Mutating an antibody Fv against a Pseudomonas DUF3077 protein

We start with an antibody Fv sitting against the helices of a DUF3077 domain-containing protein from Pseudomonas. Every structure and binding effect here is computed, not observed.

Target: MNHQTLSETVQATPDLDGNKDLFNQLMAKVSKRAGAQTIYCELVVVQMLFHFAREAYASGIPLSSLRTAVDEAAVDVEHARTMGGSV

Starting design: VH: QVQLLESGGKLVKPGGSLRLSCAASGFTDNLGLLIWIRQAPGKGLEWISYIFELTGRKIYADSLMGRFTISRDNAKNSLYLQMNSLRTEDTAVYYCARLEVFLIIETDEDEVEMHWGQGTLVTVSS VL: DIVMTQSPLSLPVTPGEPASISCRSSQSLVDSNGNTYLEWYLQKPGQSPQLLIYLASNRYSGVPDRFSGSGSGTDFTLKISRVEAEDAGVYYCMQIYNYPLTFGGGTKVEIK

Modelled complex:
């Protein structure tokens, strides 16, 4: 295997600047698949969220803050769908 | 490395119940999809149900009409299929499988892995 | 459900000759970014299926380069440039575009 998985890369990137670059690369990959309700997209999103949440929690962000962010993101998307469906 | 081993297949009368197990080992994460698939003698592959390892979200084939339940025991790292109200057409080899997608950071290419157990035979007959 | 239709149902092939298997989906398997969510599997006699091709055209690790996948949208092809005896078995396409996962009916490749 000539490449690193997401889990391996996160473990090898111990500082904040390295993790920010990793996040941007992940977001670019997910964006290429956005808009599809596919098993790949659900697996990819789950993988990304798991690693992001793990790092945030380990850095001291309270669990309640992480849960609220997810809930509010869902609210935001549903609001946009209502607006888009109105046009 | 990754191993899936099904067990519990046997002869059961119509109307009976049976629980299949799948022992999973060699996984280093919980980010995959666990799947039950069956293959009737001389027929093709038919998915039954799957469960996302991390979230526990479950999906079932409509044709099963709520007769089958997928579940997972995280402590034992085991996948189960509870089959109720069995019919002769449920006769099949039942496979468990695991699908995982790996994001490759440095390229646009992803990698997919799909692992299958060897299967366990369920025979539903009078 | 996305219906997957394979052809032919049976394909006798002389060793060393090419083989071509078709798979058609009842709807597009391509997302807005051009990713194609189709896989090819080989089930050798008495064995469980094994992955050959993922995302329509990528060979899985250890799969010989005589296997190639192509296609986009609703029409897909698996080609074997020179069939060998070990390639005998039933080939399945499977979509992982949308719930639920669905398989083609299979193509039995026989070595003659």
């Amino acid at each position: 295997m000539n490449h690193q998985t997401l889990s391996e890369t996160v473990q090898a990137t111990p500082d904040l600047d390295g993790n920010k670059d990793l996040f941007n690369q992940l977001m670019a990959k997910v964006s290429k698949r956005a808009g599809a309700q596919t098993i790949y997209c659900e697996l990819v999103v789950v993988q990304m969220l798991f690693h992001f949440a793990r790092e945030a929690y380990a850095s001291g962000i309270p669990l309640s803050s992480l849960r609220t962010a997810v809930d509010e993101a869902a609210v935001d998307v549903e609001h946009a769908r209502t607006m888009g469906g109105s046009v | 490395q990754v191993q899936l081993l099904e067990s519990g297949g046997k002869l059961v009368k119509p109307g009976g119940s049976l629980r299949l197990s799948c022992a999973a080992s060699g996984f280093t994460d919980n980010l995959g999809l666990l799947i039950w698939i069956r293959q009737a003698p001389g027929k093709g592959l038919e998915w039954i149900s799957y469960i996302f390892e991390l979230t526990g979200r479950k999906i079932y084939a409509d044709s099963l009409m709520g007769r089958f339940t997928i579940s997972r025991d995280n402590a034992k790292n085991s996948l189960y299929l509870q089959m109720n109200s069995l019919r002769t057409e449920d006769t099949a080899v039942y496979y468990c499988a695991r699908l995982e997608v790996f994001l490759i950071i440095e390229t646009d290419e992803d990698e997919v892995e799909m692992h299958w157990g060897q299967g366990t035979l369920v025979t539903v007959s009078s | 459900d996305i219906v997957m239709t394979q052809s032919p149902l049976s394909l006798p092939v002389t060793p060393g000759e090419p083989a071509s298997i078709s798979c058609r989906s009842s709807q597009s398997l391509v997302d807005s970014n051009g990713n194609t969510y189709l896989e090819w599997y080989l089930q050798k006699p008495g064995q469980s299926p094994q992955l050959l091709i993922y995302l329509a055209s990528n060979r899985y690790s250890g799969v010989p380069d005589r296997f190639s996948g192509s296609g986009s949208g609703t029409d897909f092809t698996l080609k074997i440039s020179r069939v060998e005896a070990e390639d005998a078995g039933v080939y399945y396409c499977m979509q992982i575009y949308n719930y639920p996962l669905t398989f083609g009916g299979g193509t039995k490749v026989e070595i003659k």

Numbering is sequential along each chain. Binder residues carry VH or VL; unlabelled residues are the target's. VH covers the helix from I39 to H51, and its long third loop offers acidic side chains to K29, K32 and R33. VL gathers around T38, I39 and Y40.

1. The mutant with VH L to V at position 54 and T to L at 55 is predicted to bind worse. VH L54 originally rests against V46 and F50, while VH T55 grazes V46. The mutant cannot be placed reliably, so the cause stays open.

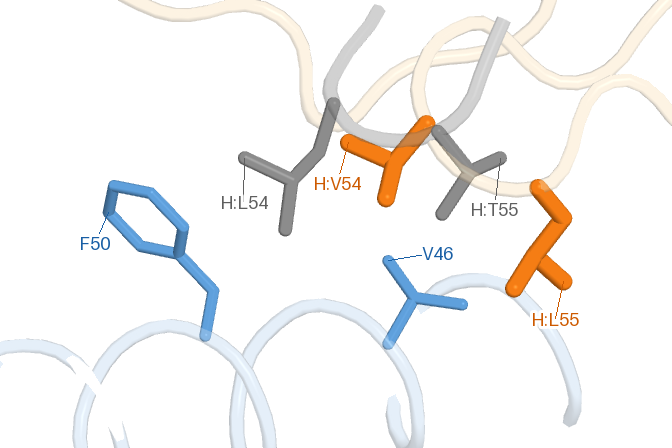
VH L to V at 54 and T to L at 55 near V46 and F50, with old side chains gray, new ones orange and target residues blue. These views use one predicted model apiece and draw its polar contacts as dashes; a bond that most other predictions lack is treated as absent in the text.

2. For VH L to F at position 31 and T to D at 107, the prediction is improved binding, making this the running best. VH F31 keeps Q47, F50 and H51, and VH D107 keeps a backbone hydrogen bond to K29. A ring may suit that aromatic patch, but neither mutation is tested alone.

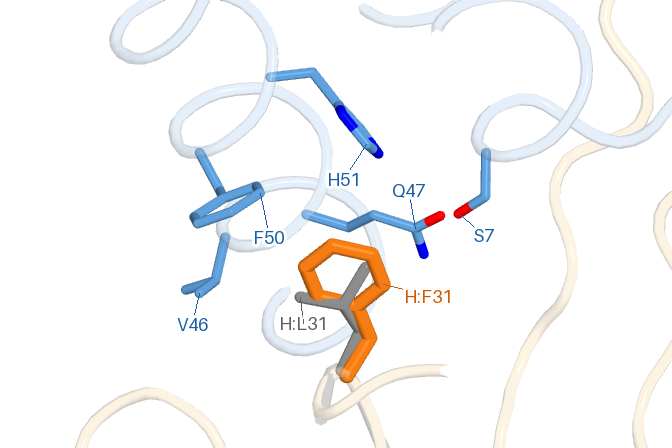
VH L to F at 31 beside Q47, F50 and H51.

3. Changing VH F to I at position 52, VH E to D at 106 and VL N to G at 98 is computed to be neutral. VH I52 still meets E42 and L43, suggesting the ring is dispensable. The other two positions hardly engage the target.

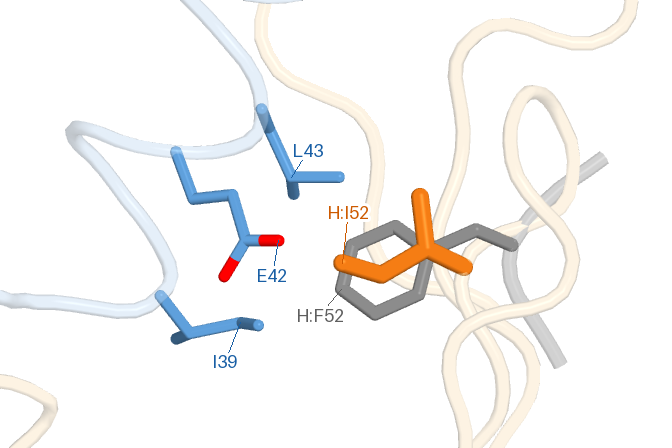
VH F to I at 52 with I39, E42 and L43.

4. Mutate VL D to N at position 31 and N to G at 98, and predicted binding is preserved. Both positions only brush the target, before and after, so we keep the running best.

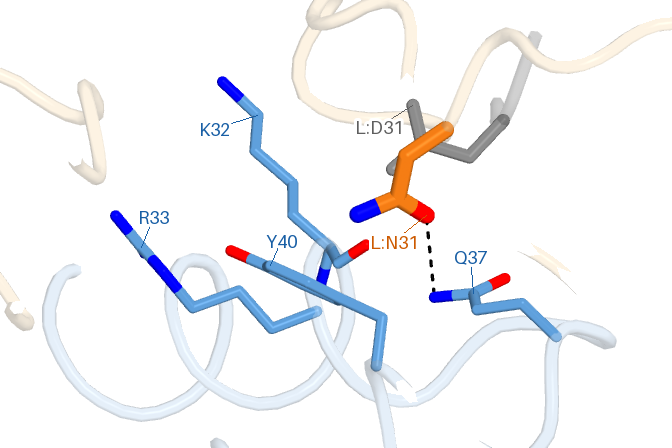
VL D to N at 31 near K32, R33 and Q37, with the old binder overlaid on the new pose.

5. With VH F to Y at position 102, VH I to L at 105 and VL N to G at 98, the modelled hold is about as firm. The conservative VH swaps keep T5, T9 and Q25 while releasing L6. Nothing carries forward.

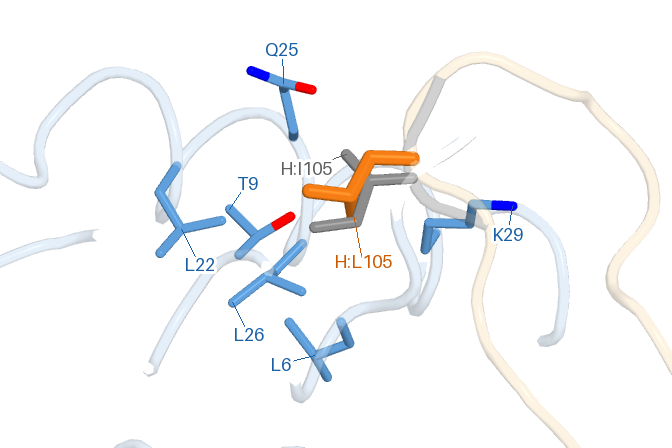
VH I to L at 105 among L6, T9 and Q25.

6. The mutant with VH D to N at position 107 and VL L to W at 55 is predicted to roughly match the running best, which stays. VH 107 still bonds to K29 through backbone, which may explain why its charge seems unimportant. VL W55 meets Y40, as leucine does.

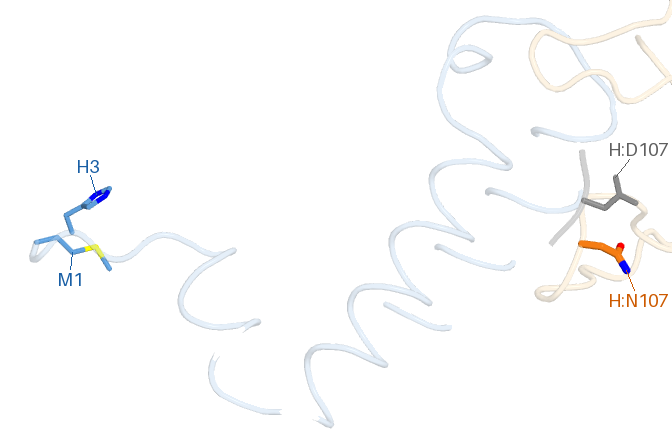
VH D to N at 107 with M1 and H3.

7. For VH D to L at position 110, VL N to V at 35 and VL I to V at 96, computed binding improves, and all three carry forward. VH 110 trades salt bridges to K29 and R33, and a hydrogen bond to Y40, for packing across R33, A34 and Y40. VL V35 settles against R33, and VL V96 keeps Y40. Nonpolar cover may outweigh the lost polar bonds, though the credit is shared.

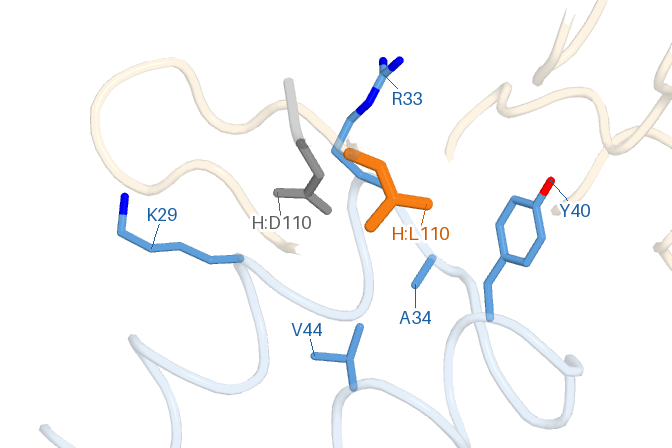
VH D to L at 110 with K29, R33, A34 and Y40.

8. Changing VH E to Y at position 109 and VL V to Q at 35 is predicted to be neutral and is not kept. Both loosen their contact with R33, costing a salt bridge. New VL hydrogen bonds to the backbone of K32 and A36 may compensate.

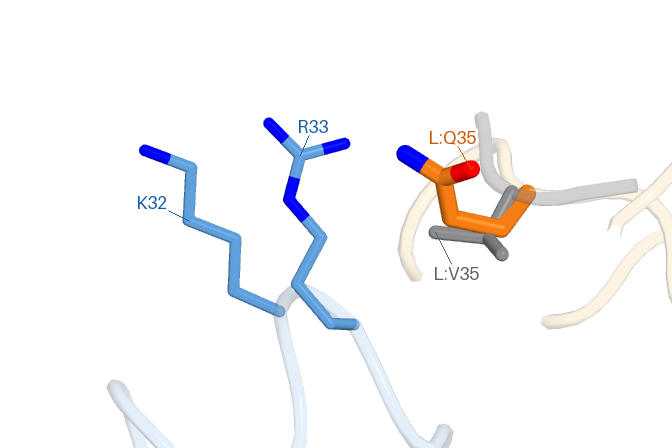
VL V to Q at 35 beside K32 and R33.

9. Mutate VH F to Y at position 31 and L to M at 54, and expected binding diminishes. VH Y31 retains Q47, F50 and H51, and VH M54 retains V46 and F50, so the contacts don't explain the decline.

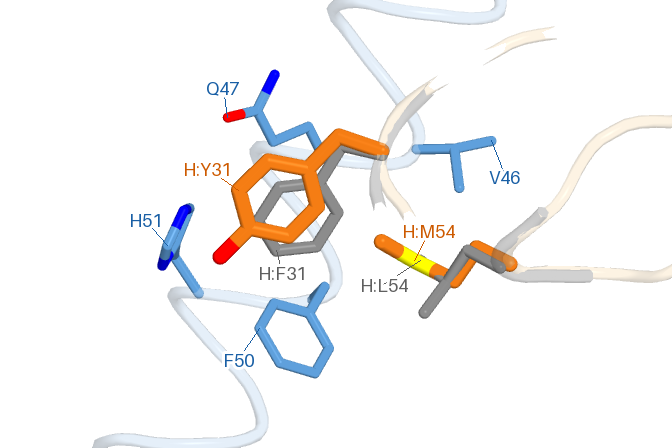
VH F to Y at 31 and L to M at 54 with V46, Q47, F50 and H51.

10. With VH G to R at position 32 and VL E to D at 39, the modelled hold is less firm. VH 32 still skims L43, and VL 39 still hydrogen-bonds to Y40. Arginine's bulk or aspartate's shorter reach might cause strain, but the contacts don't show it.

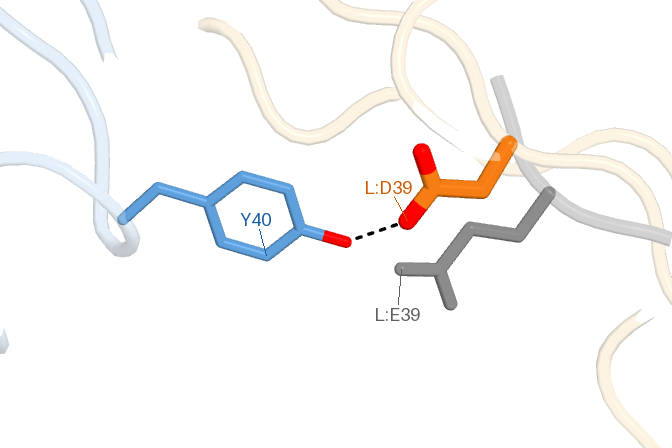
VL E to D at 39 beside Y40.

11. The mutant with VH L to P at position 33 and VL Y to W at 97 is predicted to bind far worse. VH P33 keeps L43 but loses I39, while VL W97 leans on T38. Proline may distort the loop, since nearby VH F31 also loses H51.

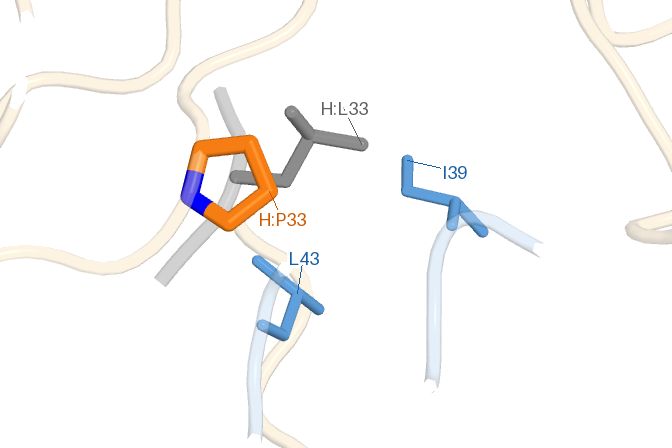
VH L to P at 33 with I39 and L43.

12. For VH L to F at position 33 and E to D at 109, the prediction is impaired binding. VH F33 still reaches I39 and L43, but the shorter VH D109 loses the salt bridge to R33. That loss, or crowding by the ring, could be responsible.

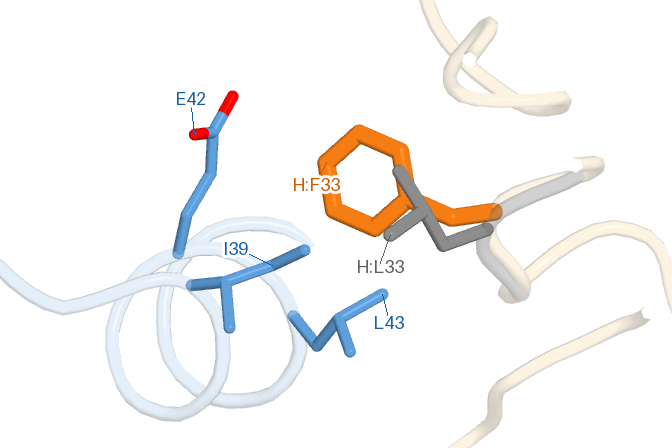
VH L to F at 33 with I39, E42 and L43.

13. Changing VH L to P at position 103 and VL D to I at 31 hurts computed binding. VH 103 gives up K29 and V30, and VL 31 loses its faint touch on S31 and G35. Neighbouring VL hydrogen bonds to those two backbones also vanish, so either mutation could contribute.

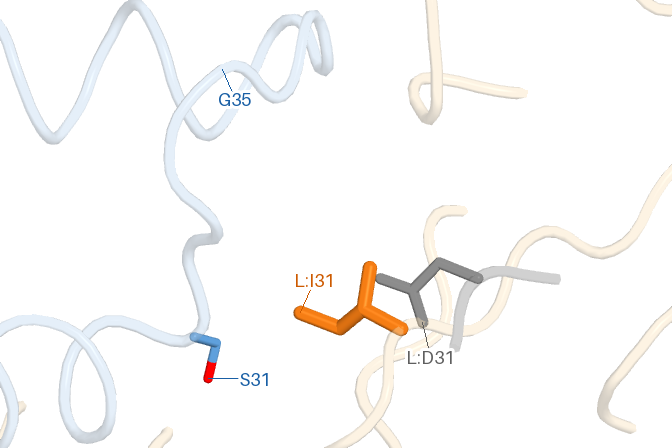
VL D to I at 31 near S31 and G35.

14. Mutate VH L to F at position 54 and L to Y at 110, and predicted binding drops. VH F54 keeps V46 and F50. VH Y110 keeps Y40 but leaves R33 and A34 for V44, perhaps because the ring fits poorly in leucine's place.

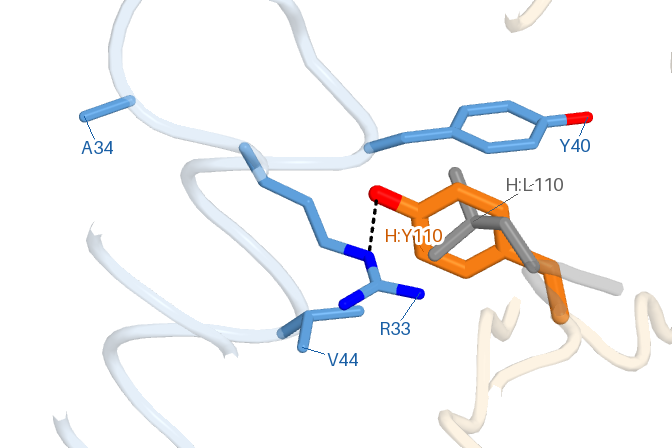
VH L to Y at 110 with R33, A34, Y40 and V44.

15. With VH L to Y at position 33 and VL Y to W at 37, the modelled hold is far weaker. VH Y33 gains a hydrogen bond to E42 but abandons I39. VL W37, lacking tyrosine's hydroxyl, loses the hydrogen bonds to the backbone of A34 and G35. Both losses plausibly matter.

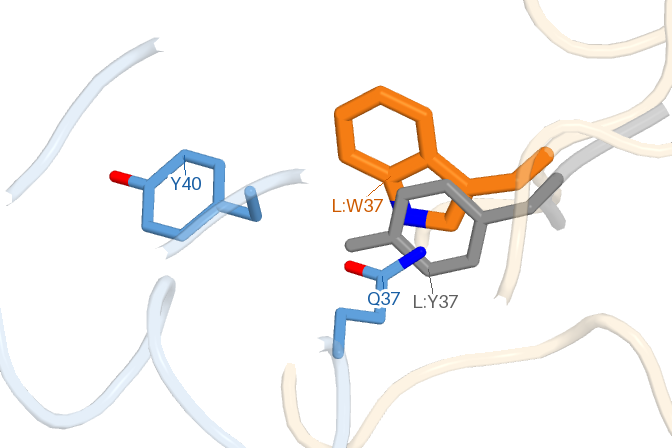
VL Y to W at 37 near Q37 and Y40, with the old binder overlaid on the new pose.

16. The mutant with VH F to I at position 52 and VL D to N at 31 is predicted to bind better and becomes the running best. VH I52 adds I39 to E42 and L43. VL 31, previously marginal, now rests on G35 and hydrogen-bonds to the backbone of A36. These mutations appear separately in neutral mutants 3 and 4, so the benefit may depend on pairing them or on the changes from mutant 7.

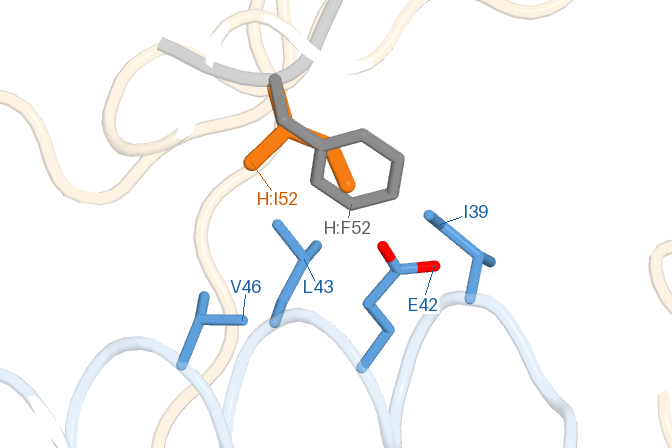
VH F to I at 52 with I39, E42, L43 and V46.

The best design overall combines mutants 2, 7 and 16, carrying VH F31, I52, D107 and L110 with VL N31, V35 and V96. It is predicted to bind far better than the start, with moderate confidence in the interface.

Final design: VH: QVQLLESGGKLVKPGGSLRLSCAASGFTDNFGLLIWIRQAPGKGLEWISYIIELTGRKIYADSLMGRFTISRDNAKNSLYLQMNSLRTEDTAVYYCARLEVFLIIEDDELEVEMHWGQGTLVTVSS VL: DIVMTQSPLSLPVTPGEPASISCRSSQSLVNSNGVTYLEWYLQKPGQSPQLLIYLASNRYSGVPDRFSGSGSGTDFTLKISRVEAEDAGVYYCMQVYNYPLTFGGGTKVEIK

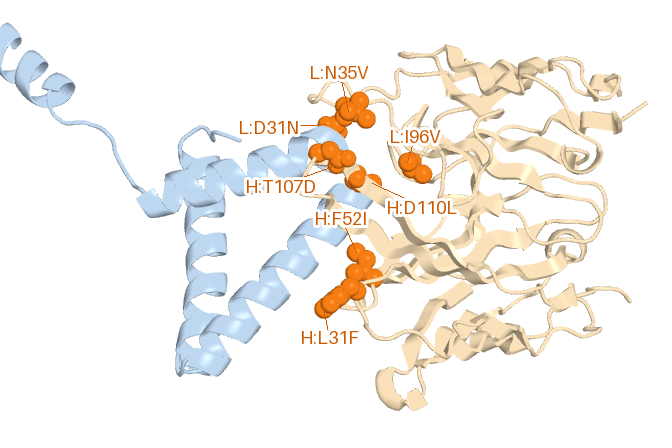
The final complex, target pale blue and binder pale orange, with mutated side chains as orange spheres.

So what does this target want? Along its I39 to H51 helix, the predictions favor fitted hydrophobic side chains: phenylalanine at VH 31, leucine at VH 33 and 54, and isoleucine at VH 52 in the final setting. Around R33, A34 and Y40 they favor leucine at VH 110, with acids at VH 108 and 109 facing the basic side chains. For the backbone from S31 to A36, they favor hydrogen-bonding partners in VL N31, N33 and Y37.

They disfavor proline or aromatics at VH 33, replacing VH L54, proline at VH 103, tyrosine at VH 110 and tryptophan at VL 37. Since every mutant carries more than one mutation, each of these preferences remains an inference.